# Engineering a nanobody against toxin Y4kP

The target is the bacterial toxin Y4kP.

Target sequence: MRVKWLRQALLDLDEIATYINADSPAIAAKVVVNIITAVSLLREQQGIGRAGRVPGTKELLVTGLPYIVPYRVKDETVQILRVYHTSRKWPNRL

Starting nanobody, numbered sequentially along the chain: QLQLVESGGGLVQPGGSLRLSCEASGFTISGKPAYWYRQAPGKQRELVAFISSRGVTIYADSVKGRFTISRDNAKNTVYLQMNSLRPEDTAIYYCVTYIPDGDLIDLYWGKGTPVTVSS

All structures and binding outcomes described here are computed predictions rather than measurements.

## Contacts across the CDR loops

The first variant carries Thr57Pro in the binder's CDR2, and computed binding goes up. Threonine and proline both only graze target Asn21, but the surrounding contacts shift. Binder Phe50 now rests on target Ala17, binder Asp61 meets target Ala26, and binder Ile58 replaces Val56 against target Asn21. Proline restricts the backbone, so it may help by positioning its neighbours. The swap is carried forward.

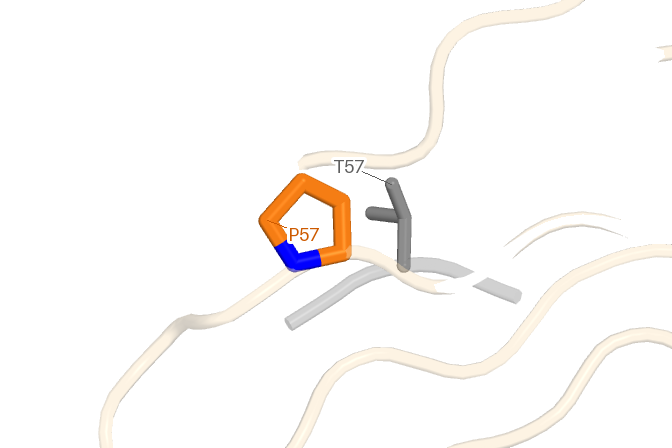
Thr57Pro has no target residue near enough to draw; close-ups show the old side chain in gray, the new one in orange and any target residues in blue. In every panel, a dashed line is a polar contact in that particular model; some don't hold up in repeat predictions, and the text doesn't count them.

With Tyr35Ile/Leu104Ile, computed binding goes down relative to the best design so far. Tyr35 in CDR1 ordinarily covers target Val32 and Ile36, while Leu104 in CDR3 lies against target Lys4, Leu6 and Gln79. Isoleucine is hydrophobic too, but its shape may fit one or both sites poorly. The variant cannot be placed reliably on the target, so its contacts are unknown, and neither swap is kept.

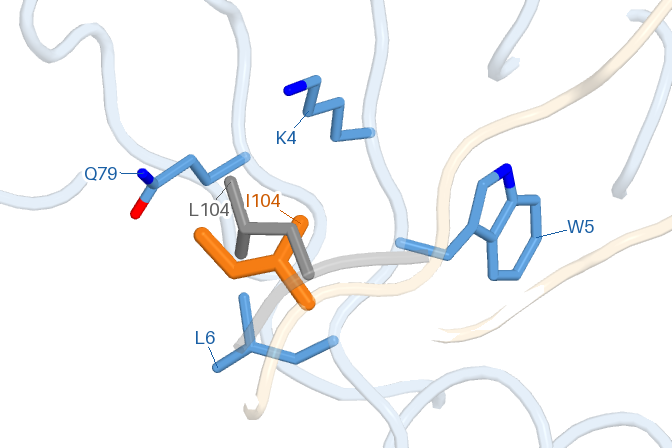
Leu104Ile is shown with target Lys4, Trp5, Leu6 and Gln79.

Tyr98Leu, in CDR3, is expected to give a weaker binder. Both side chains lie against target Leu10, so no lost contact explains the result. The broad aromatic ring may fill this space better than leucine does, and Tyr98 stays.

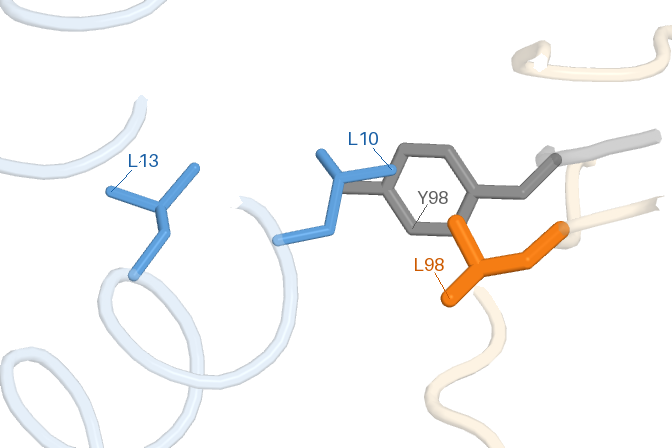
Tyr98Leu appears beside target Leu10 and Leu13.

Tyr35Asn/Leu104Ile lowers computed binding and is set aside. Again the binder's placement is uncertain. A small, polar asparagine seems a poor substitute for a ring lying on target Val32 and Ile36. However, both variants at position 35 also contain Leu104Ile, so the loss could arise at either site.

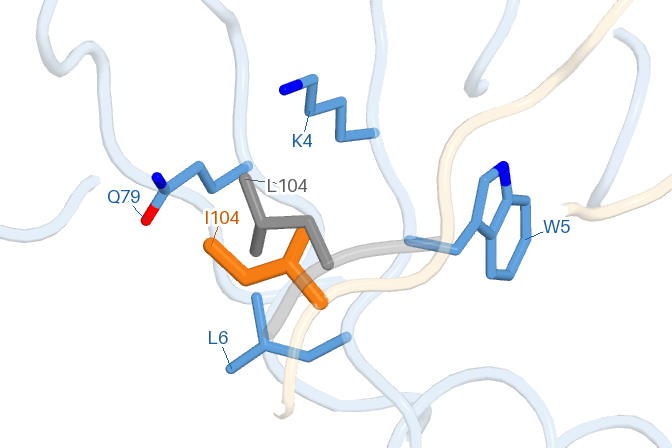
The Leu104Ile swap of this pair is drawn among target Lys4, Trp5, Leu6 and Gln79.

Ser53Tyr in CDR2 leaves computed binding about the same. Serine hydrogen-bonds to target Asp14 through both its backbone and its side chain. Tyrosine keeps the backbone bond and exchanges the other for packing against target Leu10, Leu11 and Asp14. The gain and loss plausibly cancel, and Ser53 is retained.

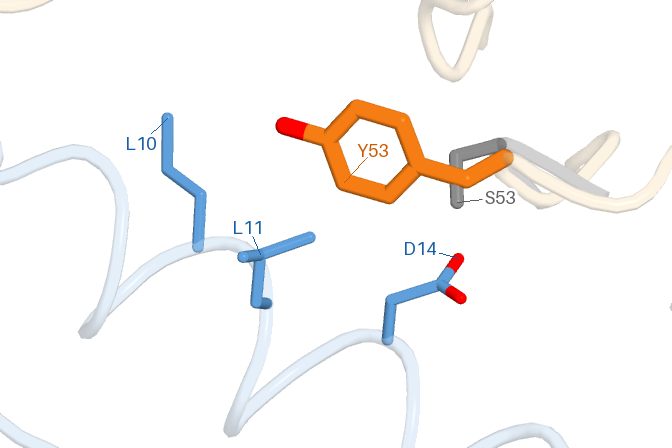
Ser53Tyr is shown with target Leu10, Leu11 and Asp14.

The CDR3 variant Tyr98Leu/Leu107Thr is expected to be a weaker binder. Before the swaps, binder Tyr98 rests on target Leu10 and binder Leu107 brushes target Ile36; afterwards, no dependable binding arrangement emerges. Tyr98Leu is already unfavorable alone, so this variant says little about threonine at 107. Both swaps are dropped.

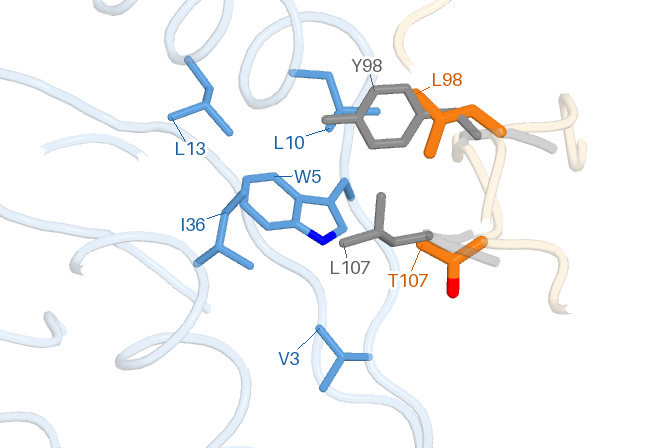
Tyr98Leu/Leu107Thr is drawn with target Val3, Trp5, Leu10, Leu13 and Ile36.

## CDR2 along the target's helices

Ile58Glu sends computed binding down. The binder's isoleucine sits among target Ala17, Asn21 and Ala29, a largely nonpolar patch. Glutamate would bring a charge there with no opposite charge among those residues to offset the loss of water. That is a likely cause, although the variant's position on the target is too uncertain to confirm it. Ile58 stays.

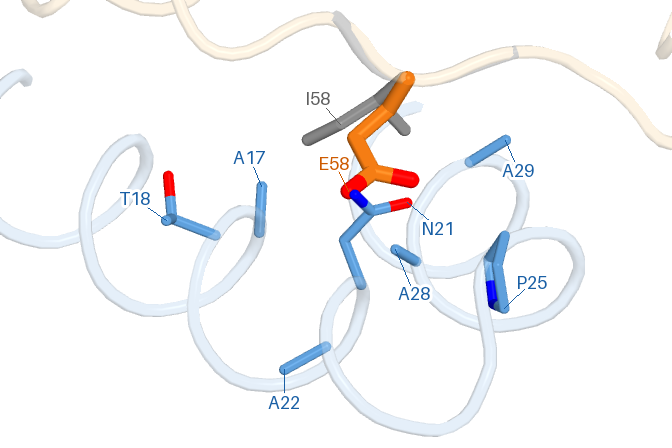
Ile58Glu, laid onto the earlier design's pose, is shown with target Ala17, Thr18, Asn21, Ala22, Pro25, Ala28 and Ala29.

For Phe50Met/Ser52Arg, computed binding is essentially unchanged. Methionine gives up the ring's contact with target Ala17 and only skims target Asp14 and Val32. Arginine lies against target Thr18 and hydrogen-bonds to it, where serine makes little contact, but binder Ser53 loses its backbone bond to target Asp14. These effects may offset one another, and the pair is not adopted.

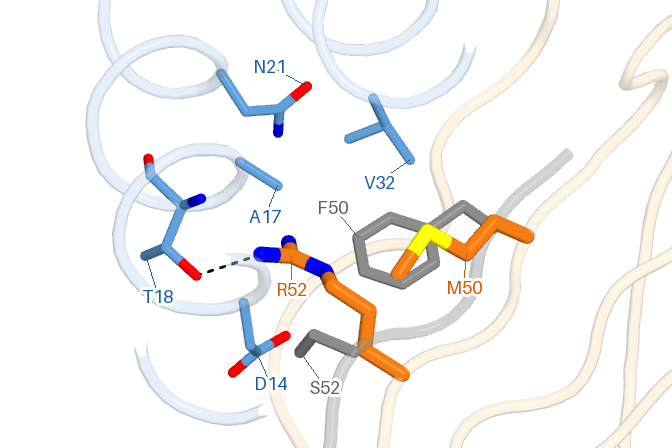
Phe50Met/Ser52Arg appears with target Asp14, Ala17, Thr18, Asn21 and Val32.

Ser52Tyr is expected to make a weaker binder. The new ring reaches target Ala17 and Thr18, and binder Phe50 gains contact with target Val32, yet the backbone bond from binder Ser53 to target Asp14 disappears. A bulky residue at 52 may push the loop out of position, and tyrosine lacks the compensating hydrogen bond seen with arginine. The swap is rejected.

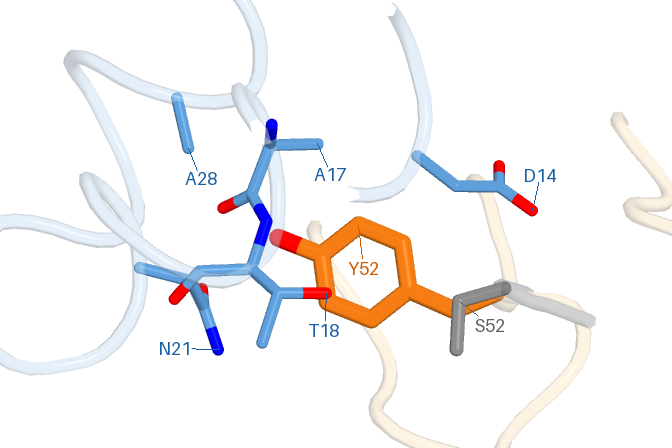
Ser52Tyr is drawn among target Asp14, Ala17, Thr18, Asn21 and Ala28.

Arg54Tyr has little effect on computed binding. Arginine is only just in reach of target Asp14, and tyrosine makes similarly faint contact with target Leu11, Asp14 and Glu15. Although binder Phe50 picks up target Val32, position 54 itself appears peripheral, and arginine remains.

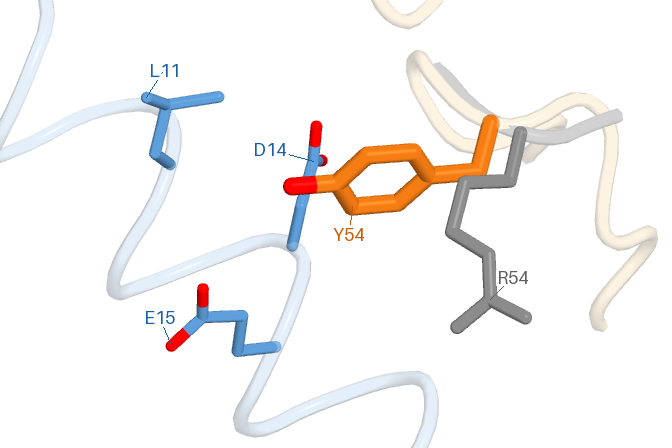
Arg54Tyr is shown near target Leu11, Asp14 and Glu15.

With Phe50Gly, computed binding goes down. The swap removes the ring that rests on target Ala17, and the complex can no longer be modelled with confidence. Glycine probably leaves a gap and loosens the backbone, whereas methionine would still supply some hydrophobic bulk. Phe50 is kept.

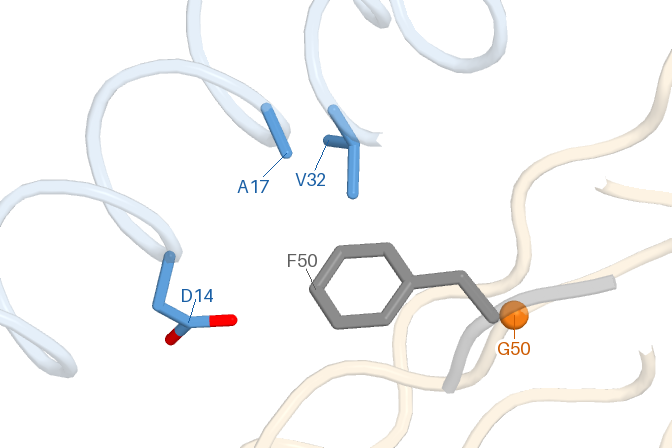
Phe50Gly appears with target Asp14, Ala17 and Val32.

## Around target Arg7, Asp14 and Thr18

Lys32Phe in CDR1 is expected to give a stronger binder. Lysine has no consistent partner on the target, while phenylalanine lies against target Arg7; binder Phe50 also gains contact with target Val32. Aromatic rings pair well with arginine, and removing a positive charge near another may help as well. This variant becomes the best design so far.

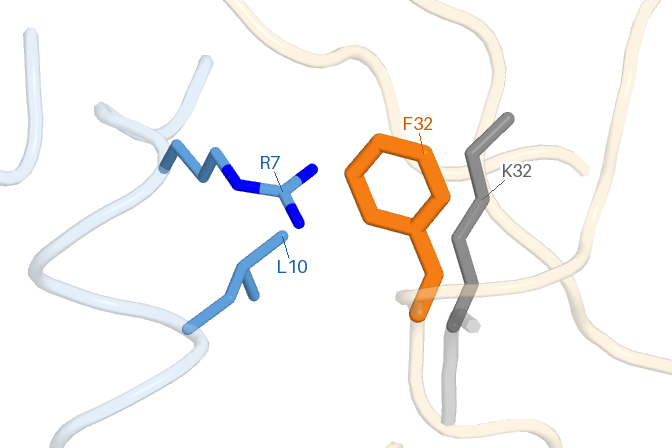
Lys32Phe is shown beside target Arg7 and Leu10.

With Ser52Thr/Ile105Leu, computed binding goes up sharply. Threonine, only a methyl group larger than serine, turns a glancing contact with target Asp14 into close packing. In CDR3, leucine preserves isoleucine's backbone-to-backbone hydrogen bond with target Trp5 and its contacts with target Arg7 and Leu10.

Nearby, new packing appears between binder Tyr98 and target Trp5, binder Asp101 and target Lys4, and binder Leu104 and target Leu6. Moving the side-chain branch away from the backbone at 105 may let CDR3 settle more closely, but neither swap is tested alone. Both are carried forward.

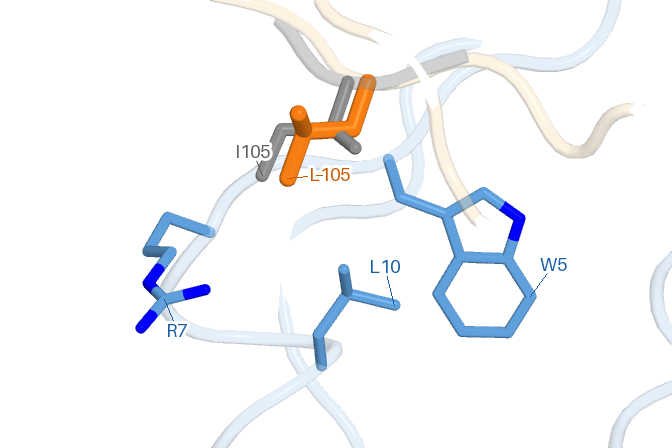
Ile105Leu is drawn with target Trp5, Arg7 and Leu10.

Phe32Trp holds computed binding about level. Tryptophan lies against target Arg7 just as phenylalanine does, and its larger ring finds no additional partner. Extra aromatic surface seems to offer little here, so the swap is not taken up.

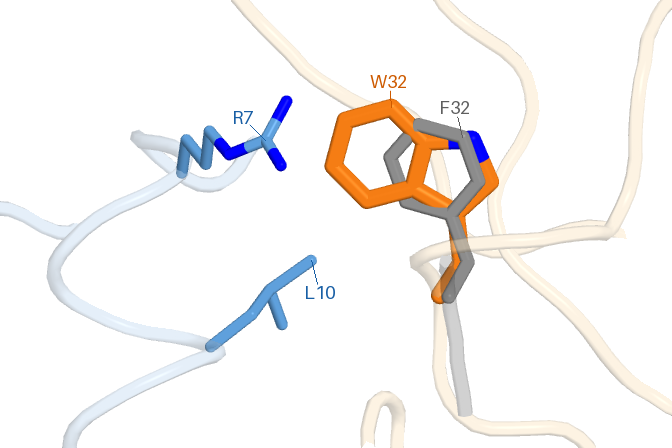
Phe32Trp appears next to target Arg7 and Leu10.

The CDR2 variant Val56Asn is expected to bind about as well as the best design so far. Valine only brushes target Thr18 and Asn21, and asparagine only brushes Thr18. Tolerance of both a nonpolar and a polar residue suggests a position on the rim of the interface. Val56 stays.

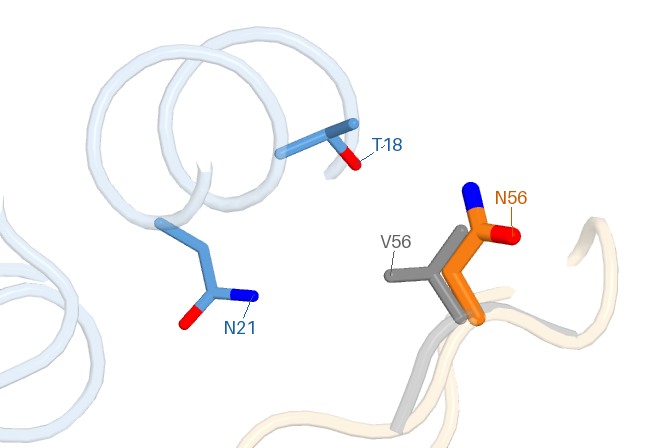
Val56Asn is shown with target Thr18 and Asn21.

## The helical face and the N-terminal strand

With Phe50Gly/Leu105Ile, computed binding falls steeply. Glycine loses the ring's contacts with target Ala17 and Val32, and binder Ile58 comes away from target Ala17 and Ala28. Isoleucine at 105 keeps leucine's partners, but binder Asp101 no longer presses against target Lys4. CDR2 and CDR3 may therefore both be loosened, in proportions this pair cannot reveal. Neither swap is kept.

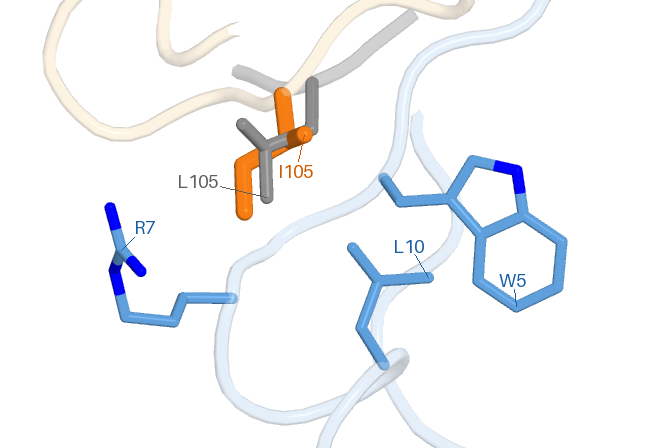
Leu105Ile is drawn beside target Trp5, Arg7 and Leu10.

Phe50Ser/Thr52Asn is expected to be a weaker binder. Asparagine stays against target Asp14 and adds a hydrogen bond to it, but serine cannot replace the ring on target Ala17 and Val32. Backbone bonds from binder Gly31 to target Arg7 and from binder Ser53 to target Asp14 are lost, as is the contact of binder Asp106 with target Lys4. The result fits a need for bulk at 50, though asparagine may contribute, and the pair is discarded.

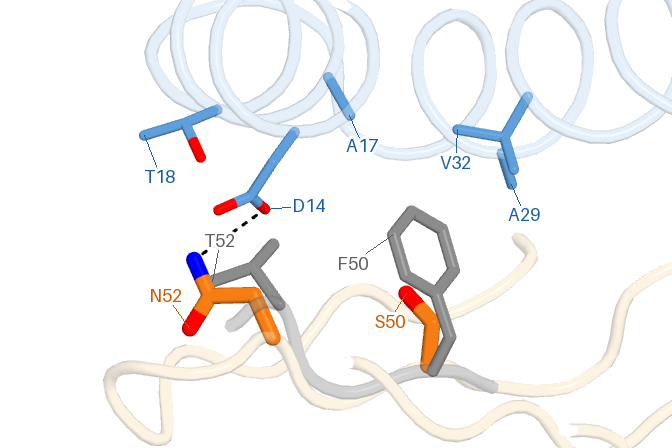
Phe50Ser/Thr52Asn appears with target Asp14, Ala17, Thr18, Ala29 and Val32.

Ile58Tyr/Tyr59Met brings a large drop in computed binding. Tyrosine at 58 covers target Ala17, Ala28 and Ala29 and hydrogen-bonds to the Ala17 backbone, while methionine at 59 loses faint contacts with target Pro25, Ala26 and Ala29. Binder Val56 gains target Asn21, but binder Gly31, Phe50 and Asp61 lose their holds on target Arg7, Ala17 and Ala26, respectively. The larger ring may act as a wedge, or Tyr59 may be needed to support the loop. Both original residues stay.

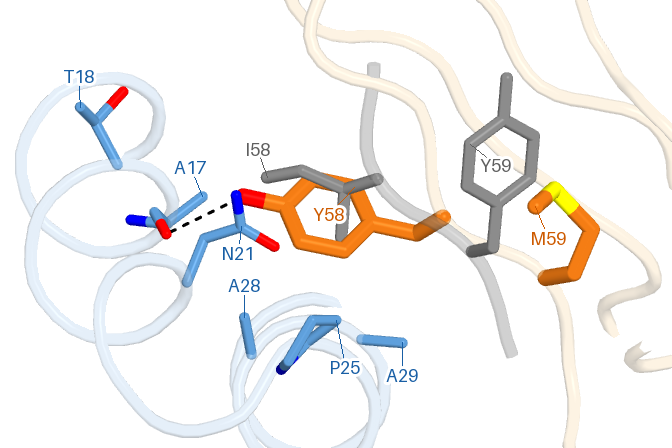
Ile58Tyr/Tyr59Met is shown among target Ala17, Thr18, Asn21, Pro25, Ala28 and Ala29.

With Phe32Leu/Asp106Ile, computed binding goes up, and both swaps are kept. The contacts do not explain the gain. Leucine touches target Arg7 more lightly than phenylalanine does, and isoleucine trades aspartate's contact with target Lys4 for a slight approach to target Arg2 and Val3. Isoleucine might favor an extended CDR3 backbone beside the target's strand, but the effects of the swaps cannot be separated.

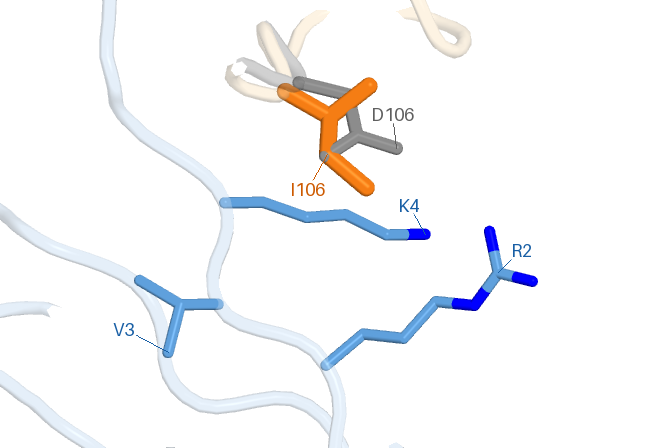
Asp106Ile is drawn with target Arg2, Val3 and Lys4.

## The interface as a whole

The best design overall carries Lys32Leu/Ser52Thr/Thr57Pro/Ile105Leu/Asp106Ile. It is expected to be a much stronger binder than the starting nanobody, and its interface is predicted with confidence.

Final sequence: QLQLVESGGGLVQPGGSLRLSCEASGFTISGLPAYWYRQAPGKQRELVAFITSRGVPIYADSVKGRFTISRDNAKNTVYLQMNSLRPEDTAIYYCVTYIPDGDLLILYWGKGTPVTVSS

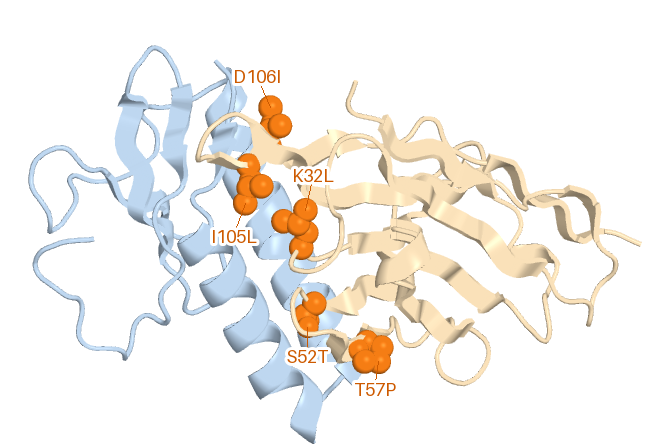
The final complex is shown with the target in pale blue, the binder in pale orange and the side chains that differ from the start as orange spheres.

On the target's helical face, the predictions favor hydrophobic side chains of well-matched size. Binder Phe50 covers target Ala17 and Val32, and binder Ile58 fits among target Ala17, Asn21, Ala28 and Ala29, with proline preferred next door at 57. Binder Tyr35 and Leu47 extend this patch to target Ile36 and Val33. Target Asp14 is well served by small hydroxyl-bearing residues, with binder Thr52 supplying packing and Ser53 hydrogen bonds.

Near the target's N-terminus, the favored design has an aromatic Tyr98 against target Trp5 and Leu10, and a salt bridge from Asp101 to target Lys4. Binder Leu104 lies on target Lys4, Leu6 and Gln79, while binder Leu105 pairs its backbone with target Trp5. Beside target Arg7, which hydrogen-bonds to the backbone of binder Gly31, a hydrophobic residue at 32 fares better than lysine. Thr52 with Leu105, and Leu32 with Ile106, are supported as pairs.

The predictions argue against a very small residue at binder position 50, tyrosine at 52, glutamate at 58 and leucine at 98, and against the paired swaps tried at 35 and 104 or at 58 and 59. Positions 54 and 56 appear more forgiving. Overall, the predictions favor side chains that fit their own site while leaving neighbouring packing and backbone hydrogen bonds intact.